# Recognition of a phage head-tail adaptor by a nanobody

A tyrosine on one strand of the phage head-tail adaptor offers a binder an aromatic ring to lean on and a backbone to hydrogen-bond with. Nonpolar side chains, loop prolines and scattered charges make up much of the surrounding site.

Target: MAKRANAGELRTKIMVFDLPRDEHGEVELGPDGYPASEPVNVFGEEKTRYCKWVNAWGSEVYTARQAGVTEPATLTLRYTPLITTTCIIYRGTDPKPYEVISVNDVENRHAWLEVKVQRKGAVR

Starting nanobody: EVQLVESGGGLVQAGGSLRLSCAASGFTFSVSTLDWYRQAPGKQRVVVASINPASITDYSNSVKGRFTISRDNAKNTVYLQMNSLKPEDTAVYYCAADVIDLLRGVLRHYWGQGTQVTVSS

Here is the predicted structure of the unmutated complex.
């Protein structure tokens, strides 16, 4: 069975930030080679989406976080083209951001999205 | 250039209060997580509070209920209100940020210079 979730499993709220992109998916750069626009919440007025959030190491929390320890997770949500590998994701209960590692359109059906994310633990 | 500049440290009696400020520049503050760390003499630097762009916070157990982190995006400033101070809170306090390189989708971590807080009995 492809990775998917029932509506009742979509209990984790996320915010997603990225640079604005044109209709071709490109970030407009200024004359200095830096992005011409500030980062935006990719979900616009809705600001958030709900997903199923599964930490790779189960429900145990990194109680004594160490620098360099990676905290991977897998998100399952309804398909959206707005999440890419350049996005930064915030979990609604966690002040620390996650980096997007991969985005998978499950079975290429535009129904479910599987997103793998990670963050480093407490830094030195 | 990323800069984080702490202020508000000093000497205070046990039971007292201090408010630390951290002025930030050189990055997009409003989409970044800001933290306060502290380092007591001879100890490692540890996180005491964090706040994300939606003002979701987390605290170490040693400061919960006594310390409050807040942010003012209009001023690019993060604060730490420290109440009911104890001698074990004596440390250098550092502001830190997870600066987002959204072009590459990666995070870089930056520190301020630190401000001394000394709590006397």
């Amino acid at each position: 069975m492809a990775k998917r979730a029932n509506a009742g499993e979509l209990r984790t709220k996320i915010m997603v930030f990225d640079l604005p992109r044109d209709e071709h998916g490109e970030v407009e750069l200024g004359p200095d080679g830096y992005p011409a626009s500030e980062p935006v919440n990719v979900f616009g007025e809705e600001k958030t989406r709900y997903c199923k959030w599964v930490n790779a190491w189960g429900s145990e929390v990194y109680t004594a976080r160490q620098a360099g320890v990676t905290e991977p997770a897998t998100l399952t949500l309804r398909y959206t083209p707005l999440i890419t590998t350049t996005c930064i994701i915030y979990r609604g209960t966690d002040p620390k951001p996650y980096e997007v590692i991969s985005v998978n359109d499950v079975e290429n059906r535009h129904a479910w999205l599987e997103v793998k994310v990670q963050r480093k633990g407490a830094v030195r | 250039e990323v800069q984080l500049v702490e202020s508000g440290g000093g000497l205070v009696q046990a039971g007292g209060s201090l408010r630390l400020s951290c002025a930030a520049s050189g990055f997009t503050f409003s989409v970044s997580t800001l933290d306060w760390y502290r380092q007591a003499p001879g100890k490692q630097r540890v996180v005491v509070a964090s706040i994300n762009p939606a003002s979701i916070t987390d605290y170490s157990n040693s400061v919960k209920g006594r310390f409050t982190i807040s942010r003012d995006n209009a001023k690019n400033t993060v604060y730490l209100q420290m109440n009911s101070l104890k001698p074990e809170d004596t440390a250098v306090y550092y502001c830190a940020a997870d600066v987002i390189d959204l072009l590459r989708g990666v995070l870089r971590h930056y520190w301020g210079q630190g401000t001394q807080v000394t709590v006397s009995s």

All structures and binding outcomes here come from computation, not measurement. Residues are numbered sequentially along each chain, not by an antibody scheme.

The tyrosine is target Y90. In the starting design, which is the first lead, it meets binder V31 and T33 in CDR1 and N52 and P53 in CDR2. Binder D35 and D98 form salt bridges with target K96, while CDR3 spreads nonpolar side chains over target L19, P39 and I88.

## Mutant 1

With T to F at position 57 and D to Q at position 98, the predicted interaction is essentially unaffected. In CDR2, F57 only grazes target P95. In CDR3, Q98 stays against target P97 but gives up the salt bridge to K96. That bridge appears dispensable, unless other changes offset its loss. Neither substitution is kept.

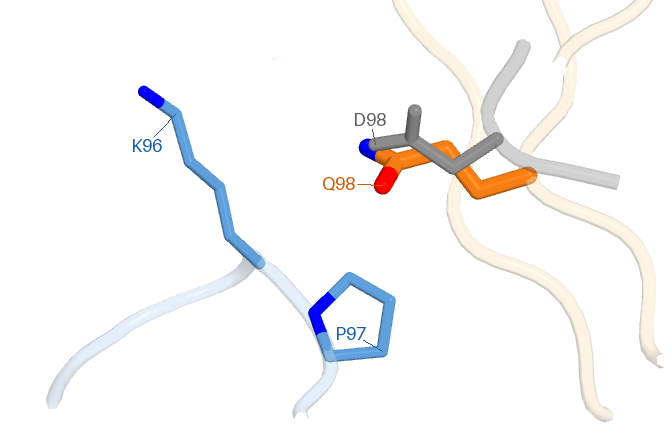
D to Q at position 98 beside target K96 and P97, with the old side chain gray, the new one orange and target residues blue. The close-ups each come from a single predicted structure, whose polar contacts are dashed; only those that persist from model to model count as bonds in the text.

## Mutant 2

Modeling suggests that T to L at position 28 with V to Y at position 31 loosens binding relative to the current lead. Both original CDR1 residues rest on target P39, and V31 also meets target F17 and Y90. Larger side chains may fit poorly here, but the mutant cannot be placed reliably and neither substitution is isolated.

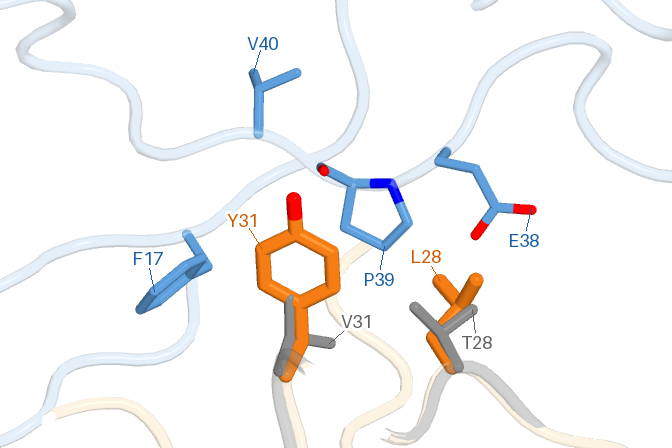
T to L at position 28 and V to Y at position 31, overlaid on the earlier pose near target F17, E38 and P39.

## Mutant 3

Engineered into the current lead, S to F at position 32 greatly weakens predicted binding. This CDR1 serine only brushes target Y90, but it lies between two binder residues that hydrogen-bond to it. A bulky ring might distort that stretch, although no dependable pose is available to show it.

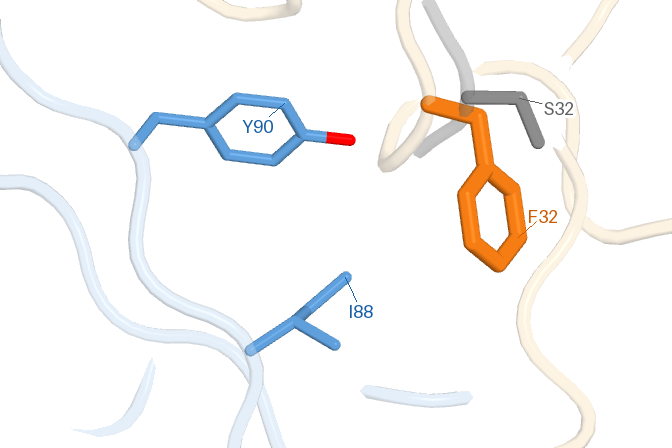
S to F at position 32, with target I88 and Y90.

## Mutant 4

The mutant with N to W at position 52 is predicted to bind far less tightly than the current lead. The CDR2 asparagine nestles against target Y90 and P95. Tryptophan leaves the binding geometry uncertain, plausibly because its indole needs more room than this spot offers.

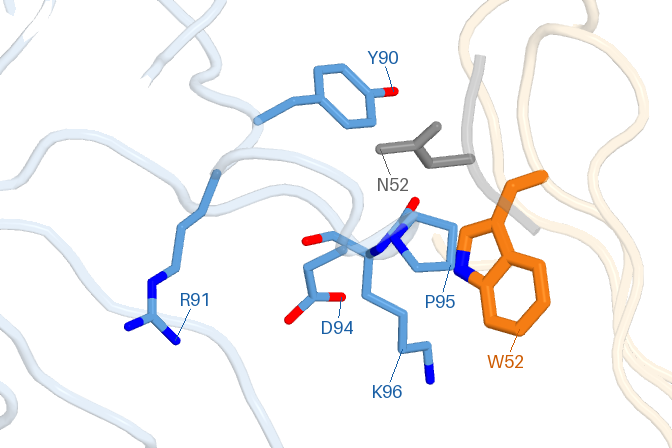
N to W at position 52, near target Y90, D94 and P95.

## Mutant 5

With L to F at position 102 and L to I at position 107, the predicted interaction benefits. Binder F102 keeps the leucine's contacts with target D18, L19, P39 and I88 and also reaches F17. Binder I107 retains target I88, P97 and the backbone hydrogen bond to E99, and adds Y98.

Both CDR3 substitutions seem to extend existing packing, so neither can take sole credit. This mutant becomes the current lead.

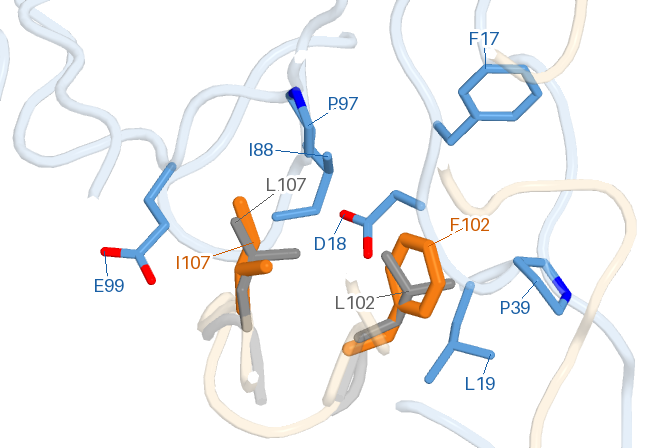
L to F at position 102 and L to I at position 107, with target F17, L19, P39, I88, P97 and E99.

## Mutant 6

The modeled complex suggests that N to D at position 52 with A to G at position 54 loosens binding. Binder N52 had rested on target Y90 and P95, and binder A54 on target M15. The nanobody now sits differently, with D52 salt-bridged to target R119 and G54 skimming target K96. The new charge pair apparently does not repay the loss of the original fit.

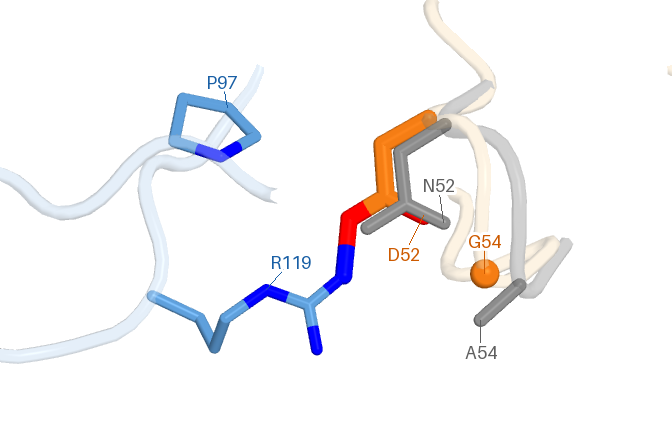
N to D at position 52 and A to G at position 54 near target P97 and R119, with the old binder overlaid on the new pose.

## Mutant 7

Introduced alone into the current lead, N to D at position 52 sharply weakens predicted binding. The pose again changes, and D52 pairs with target R119. Aspartate is nearly the size of asparagine, so charge or the lost amide donor is the likelier cause. The glycine of the previous mutant is not needed for the disruption.

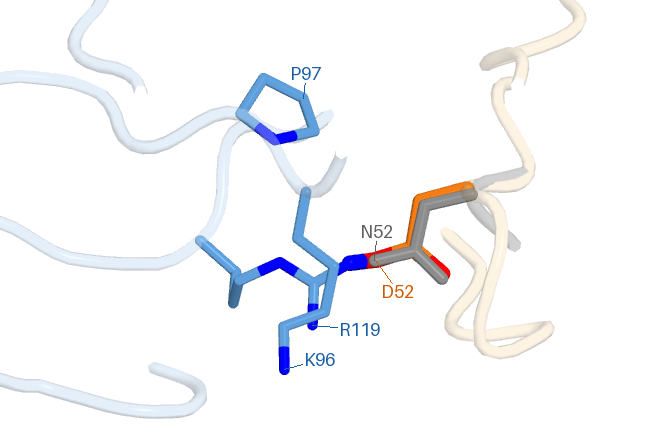
N to D at position 52 near target K96, P97 and R119, with the old binder overlaid on the new pose.

## Mutant 8

The complex carrying S to K at position 32 and I to Y at position 107 is predicted to be much weaker than that of the current lead. Lysine replaces a small residue beside target Y90, and tyrosine replaces one fitted against target I88 and P97 through E99. Either could crowd the interface, but no trustworthy pose emerges to distinguish them.

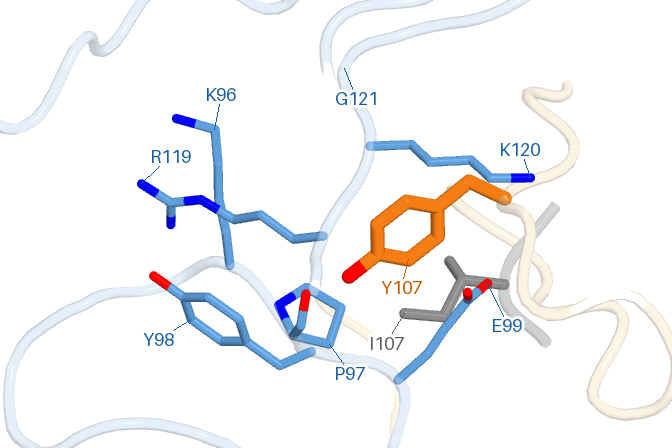
I to Y at position 107, overlaid on the earlier pose near target P97, Y98, E99 and R119.

## Mutant 9

With R to L at position 104, the computed interaction is about the same. The CDR3 arginine makes only glancing contact with target T86, and leucine finds no lasting partner. This side chain seems to contribute little, and the lead keeps its arginine.

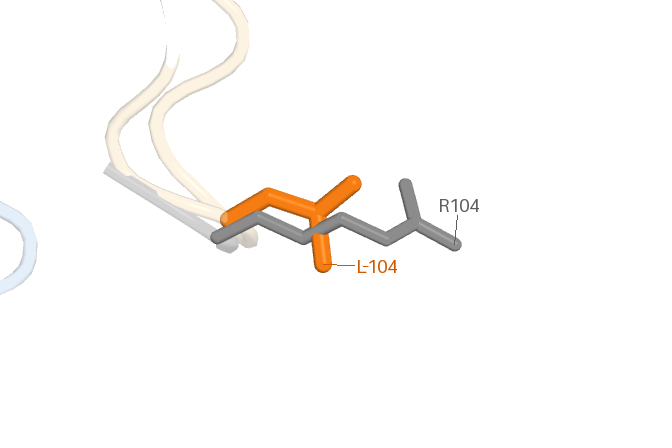
R to L at position 104, with no target residue near enough to draw.

## Mutant 10

Modeling suggests that F to I at position 102 loosens binding. Isoleucine holds target L19 and P39 but loses F17, D18 and I88, while binder L103 slips off target V27. A shorter, β-branched side chain apparently cannot span the patch that the ring covers.

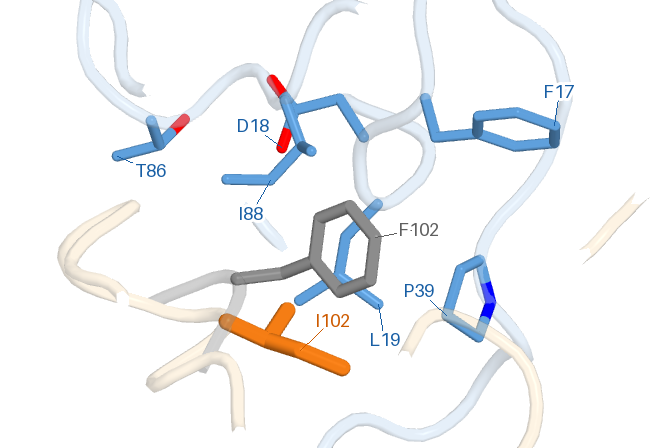
F to I at position 102, with target F17, D18, L19, P39 and I88.

## Mutant 11

Engineered into the current lead, I to P at position 100 greatly tightens predicted binding. Proline lies against target I88, as isoleucine did. Elsewhere, binder F102 gains a backbone hydrogen bond to target R21, and binder I107 loses target Y98.

Proline restricts the backbone and may hold CDR3 in a favorable shape, though the contacts alone do not explain so large a gain. This mutant becomes the current lead.

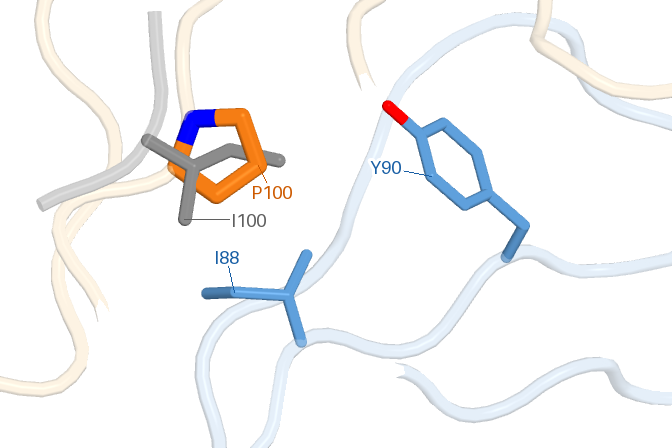
I to P at position 100, with target I88 and Y90.

## Mutant 12

The mutant with L to H at position 103 and G to A at position 105 is expected to bind far less tightly than the current lead. Binder L103 covers target L19, V27 and P35, whereas histidine retains only P35. Binder A105 remains marginal to the interface, and neighboring V106 loses target E99. Lost nonpolar packing, strain from replacing a loop glycine, or both could be responsible.

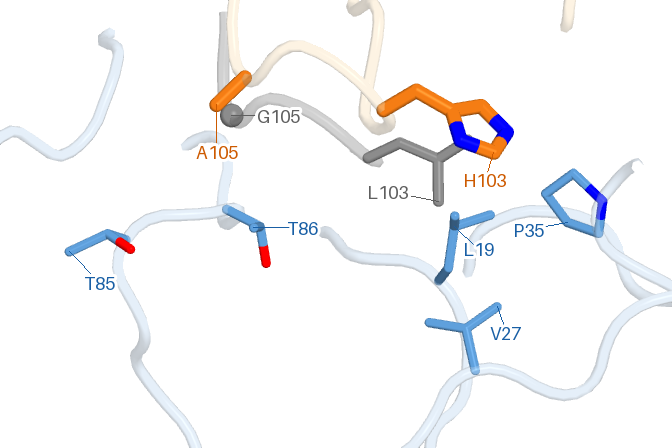
L to H at position 103 and G to A at position 105, with target L19, V27, P35, T85 and T86.

## Mutant 13

With I to Y at position 51, the predicted interaction suffers badly. The isoleucine scarcely reaches target P95 and the tyrosine has no stable target contact, so the contacts do not explain the loss. Position 51 may instead support CDR2 from within the nanobody.

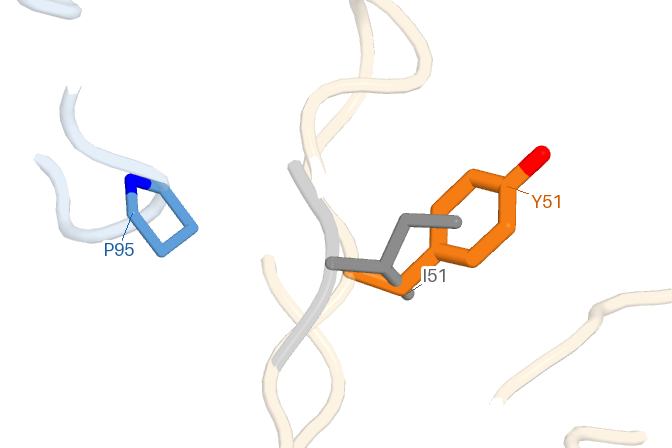
I to Y at position 51, with target P95.

## Mutant 14

The modeled complex suggests that V to T at position 31 loosens binding. Threonine keeps target P39 but loses F17 and the backbone hydrogen bond to Y90. Binder T33 also loses its hydrogen bonds to that tyrosine. Exchanging a methyl for a hydroxyl probably suits the nonpolar patch poorly and unsettles CDR1.

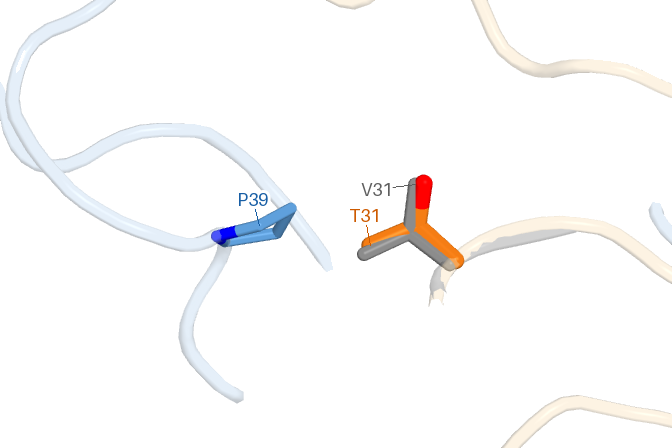
V to T at position 31 beside target P39, with the old binder overlaid on the new pose.

## Mutant 15

Built into the current lead, T to K at position 28 and D to Y at position 98 greatly weaken predicted binding. At binder position 28, a hydrogen bond to target E38 and packing on P39 give way to a salt bridge with E38. Binder Y98 loses the charge pairing with target K96, lying instead against K96 and G121 and hydrogen-bonding to the A122 backbone.

Binder V31 and T33 lose their backbone hydrogen bonds to target Y90, while the framework meets target A67. The nanobody appears to shift off its CDR1 anchor, and either substitution could be the cause.

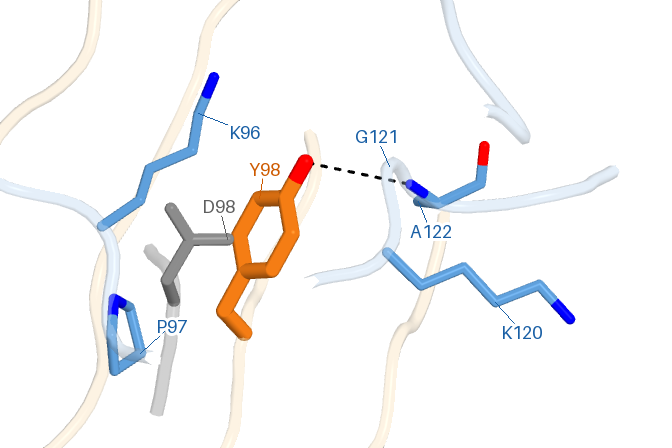
D to Y at position 98, with target K96, P97, G121 and A122.

## Mutant 16

The complex carrying F to H at position 102 is predicted to be less tight than that of the current lead. Histidine touches the same patch and hydrogen-bonds to target D18 and the T86 backbone, but the bond to R21 disappears. CDR1 loses contacts with target F17, E38 and P39 as the framework gains R65 and Q66. A polar ring seems a poor replacement here, even with new hydrogen bonds.

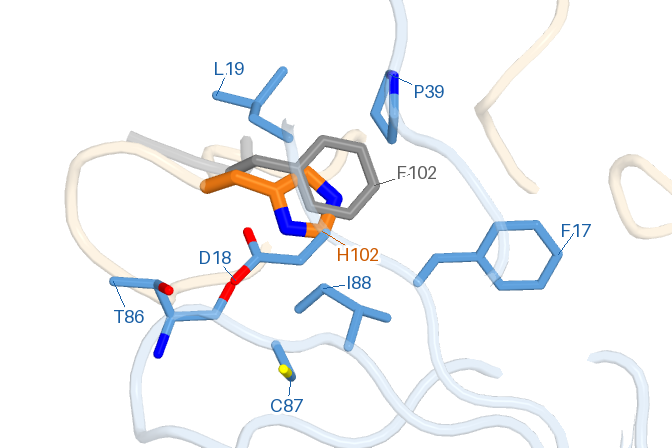
F to H at position 102, with target F17, D18, L19, T86 and I88.

## Mutant 17

With V to Y at position 31 alone, the predicted interaction suffers. Tyrosine keeps target P39 and hydrogen-bonds to E38, but gives up F17 and Y90. Binder T28 loses target E38 and P39, and binder T33 loses its backbone hydrogen bond to target Y90. Together with the threonine result, this suggests that position 31 needs to be both compact and nonpolar.

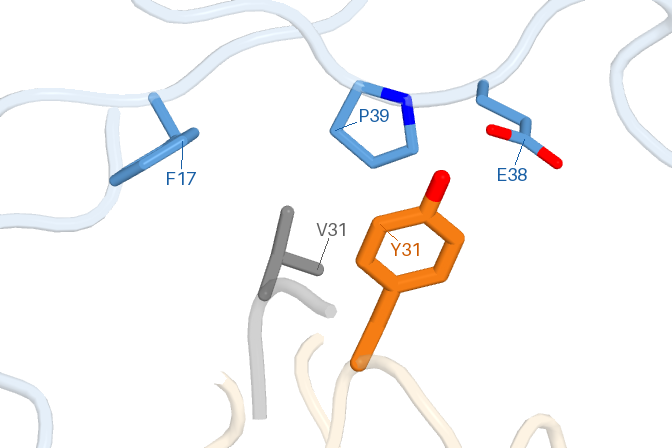
V to Y at position 31, with target F17, E38 and P39.

## Mutant 18

Modeling suggests that V to A at position 106 leaves binding about the same. The CDR3 valine leans on target E99, whereas alanine only skims E99 and I88. That packing seems to matter little, and the substitution is not kept.

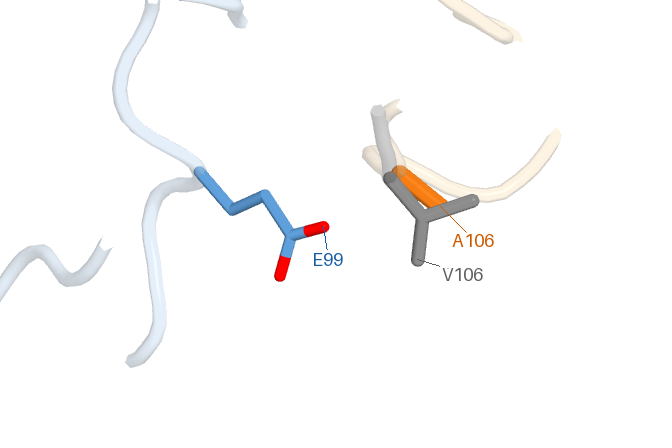
V to A at position 106, with target E99.

## What the target wants from a binder

The best design overall is mutant 11, which is predicted to bind far better than the start. It carries I to P at position 100, L to F at position 102 and L to I at position 107.

Final nanobody: EVQLVESGGGLVQAGGSLRLSCAASGFTFSVSTLDWYRQAPGKQRVVVASINPASITDYSNSVKGRFTISRDNAKNTVYLQMNSLKPEDTAVYYCAADVPDFLRGVIRHYWGQGTQVTVSS

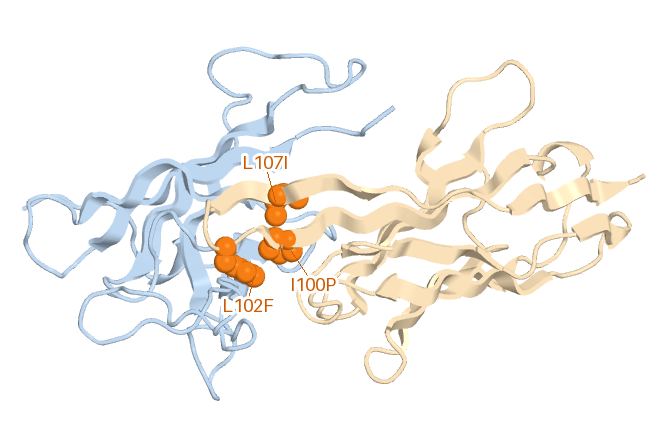
The final complex, with the target pale blue, the binder pale orange and side chains that differ from the start as orange spheres.

The predictions favor a close fit around target Y90. On the binder, this means a compact, nonpolar V31 against target F17 and P39, a hydrogen-bonding T33, a small residue at 32, and a neutral, modestly sized N52 with I51 retained beside it.

In CDR3, they favor proline at 100 and a nonpolar aromatic ring at 102 spanning target F17, L19, P39 and I88. Aliphatic residues at 103 and 107 also appear suitable, though that evidence comes from paired substitutions. Binder D35 and D98 pair with target K96, but glutamine seems tolerated at 98, as do leucine at 104 and alanine at 106.

The predictions disfavor bulky rings at binder positions 31, 32, 51 and 52, negative charge at 52, added polarity at 31 or 102, and shorter reach at 102. A new salt bridge or hydrogen bond is not expected to help when it costs the nanobody its fit around the target's tyrosine and the neighboring nonpolar patch.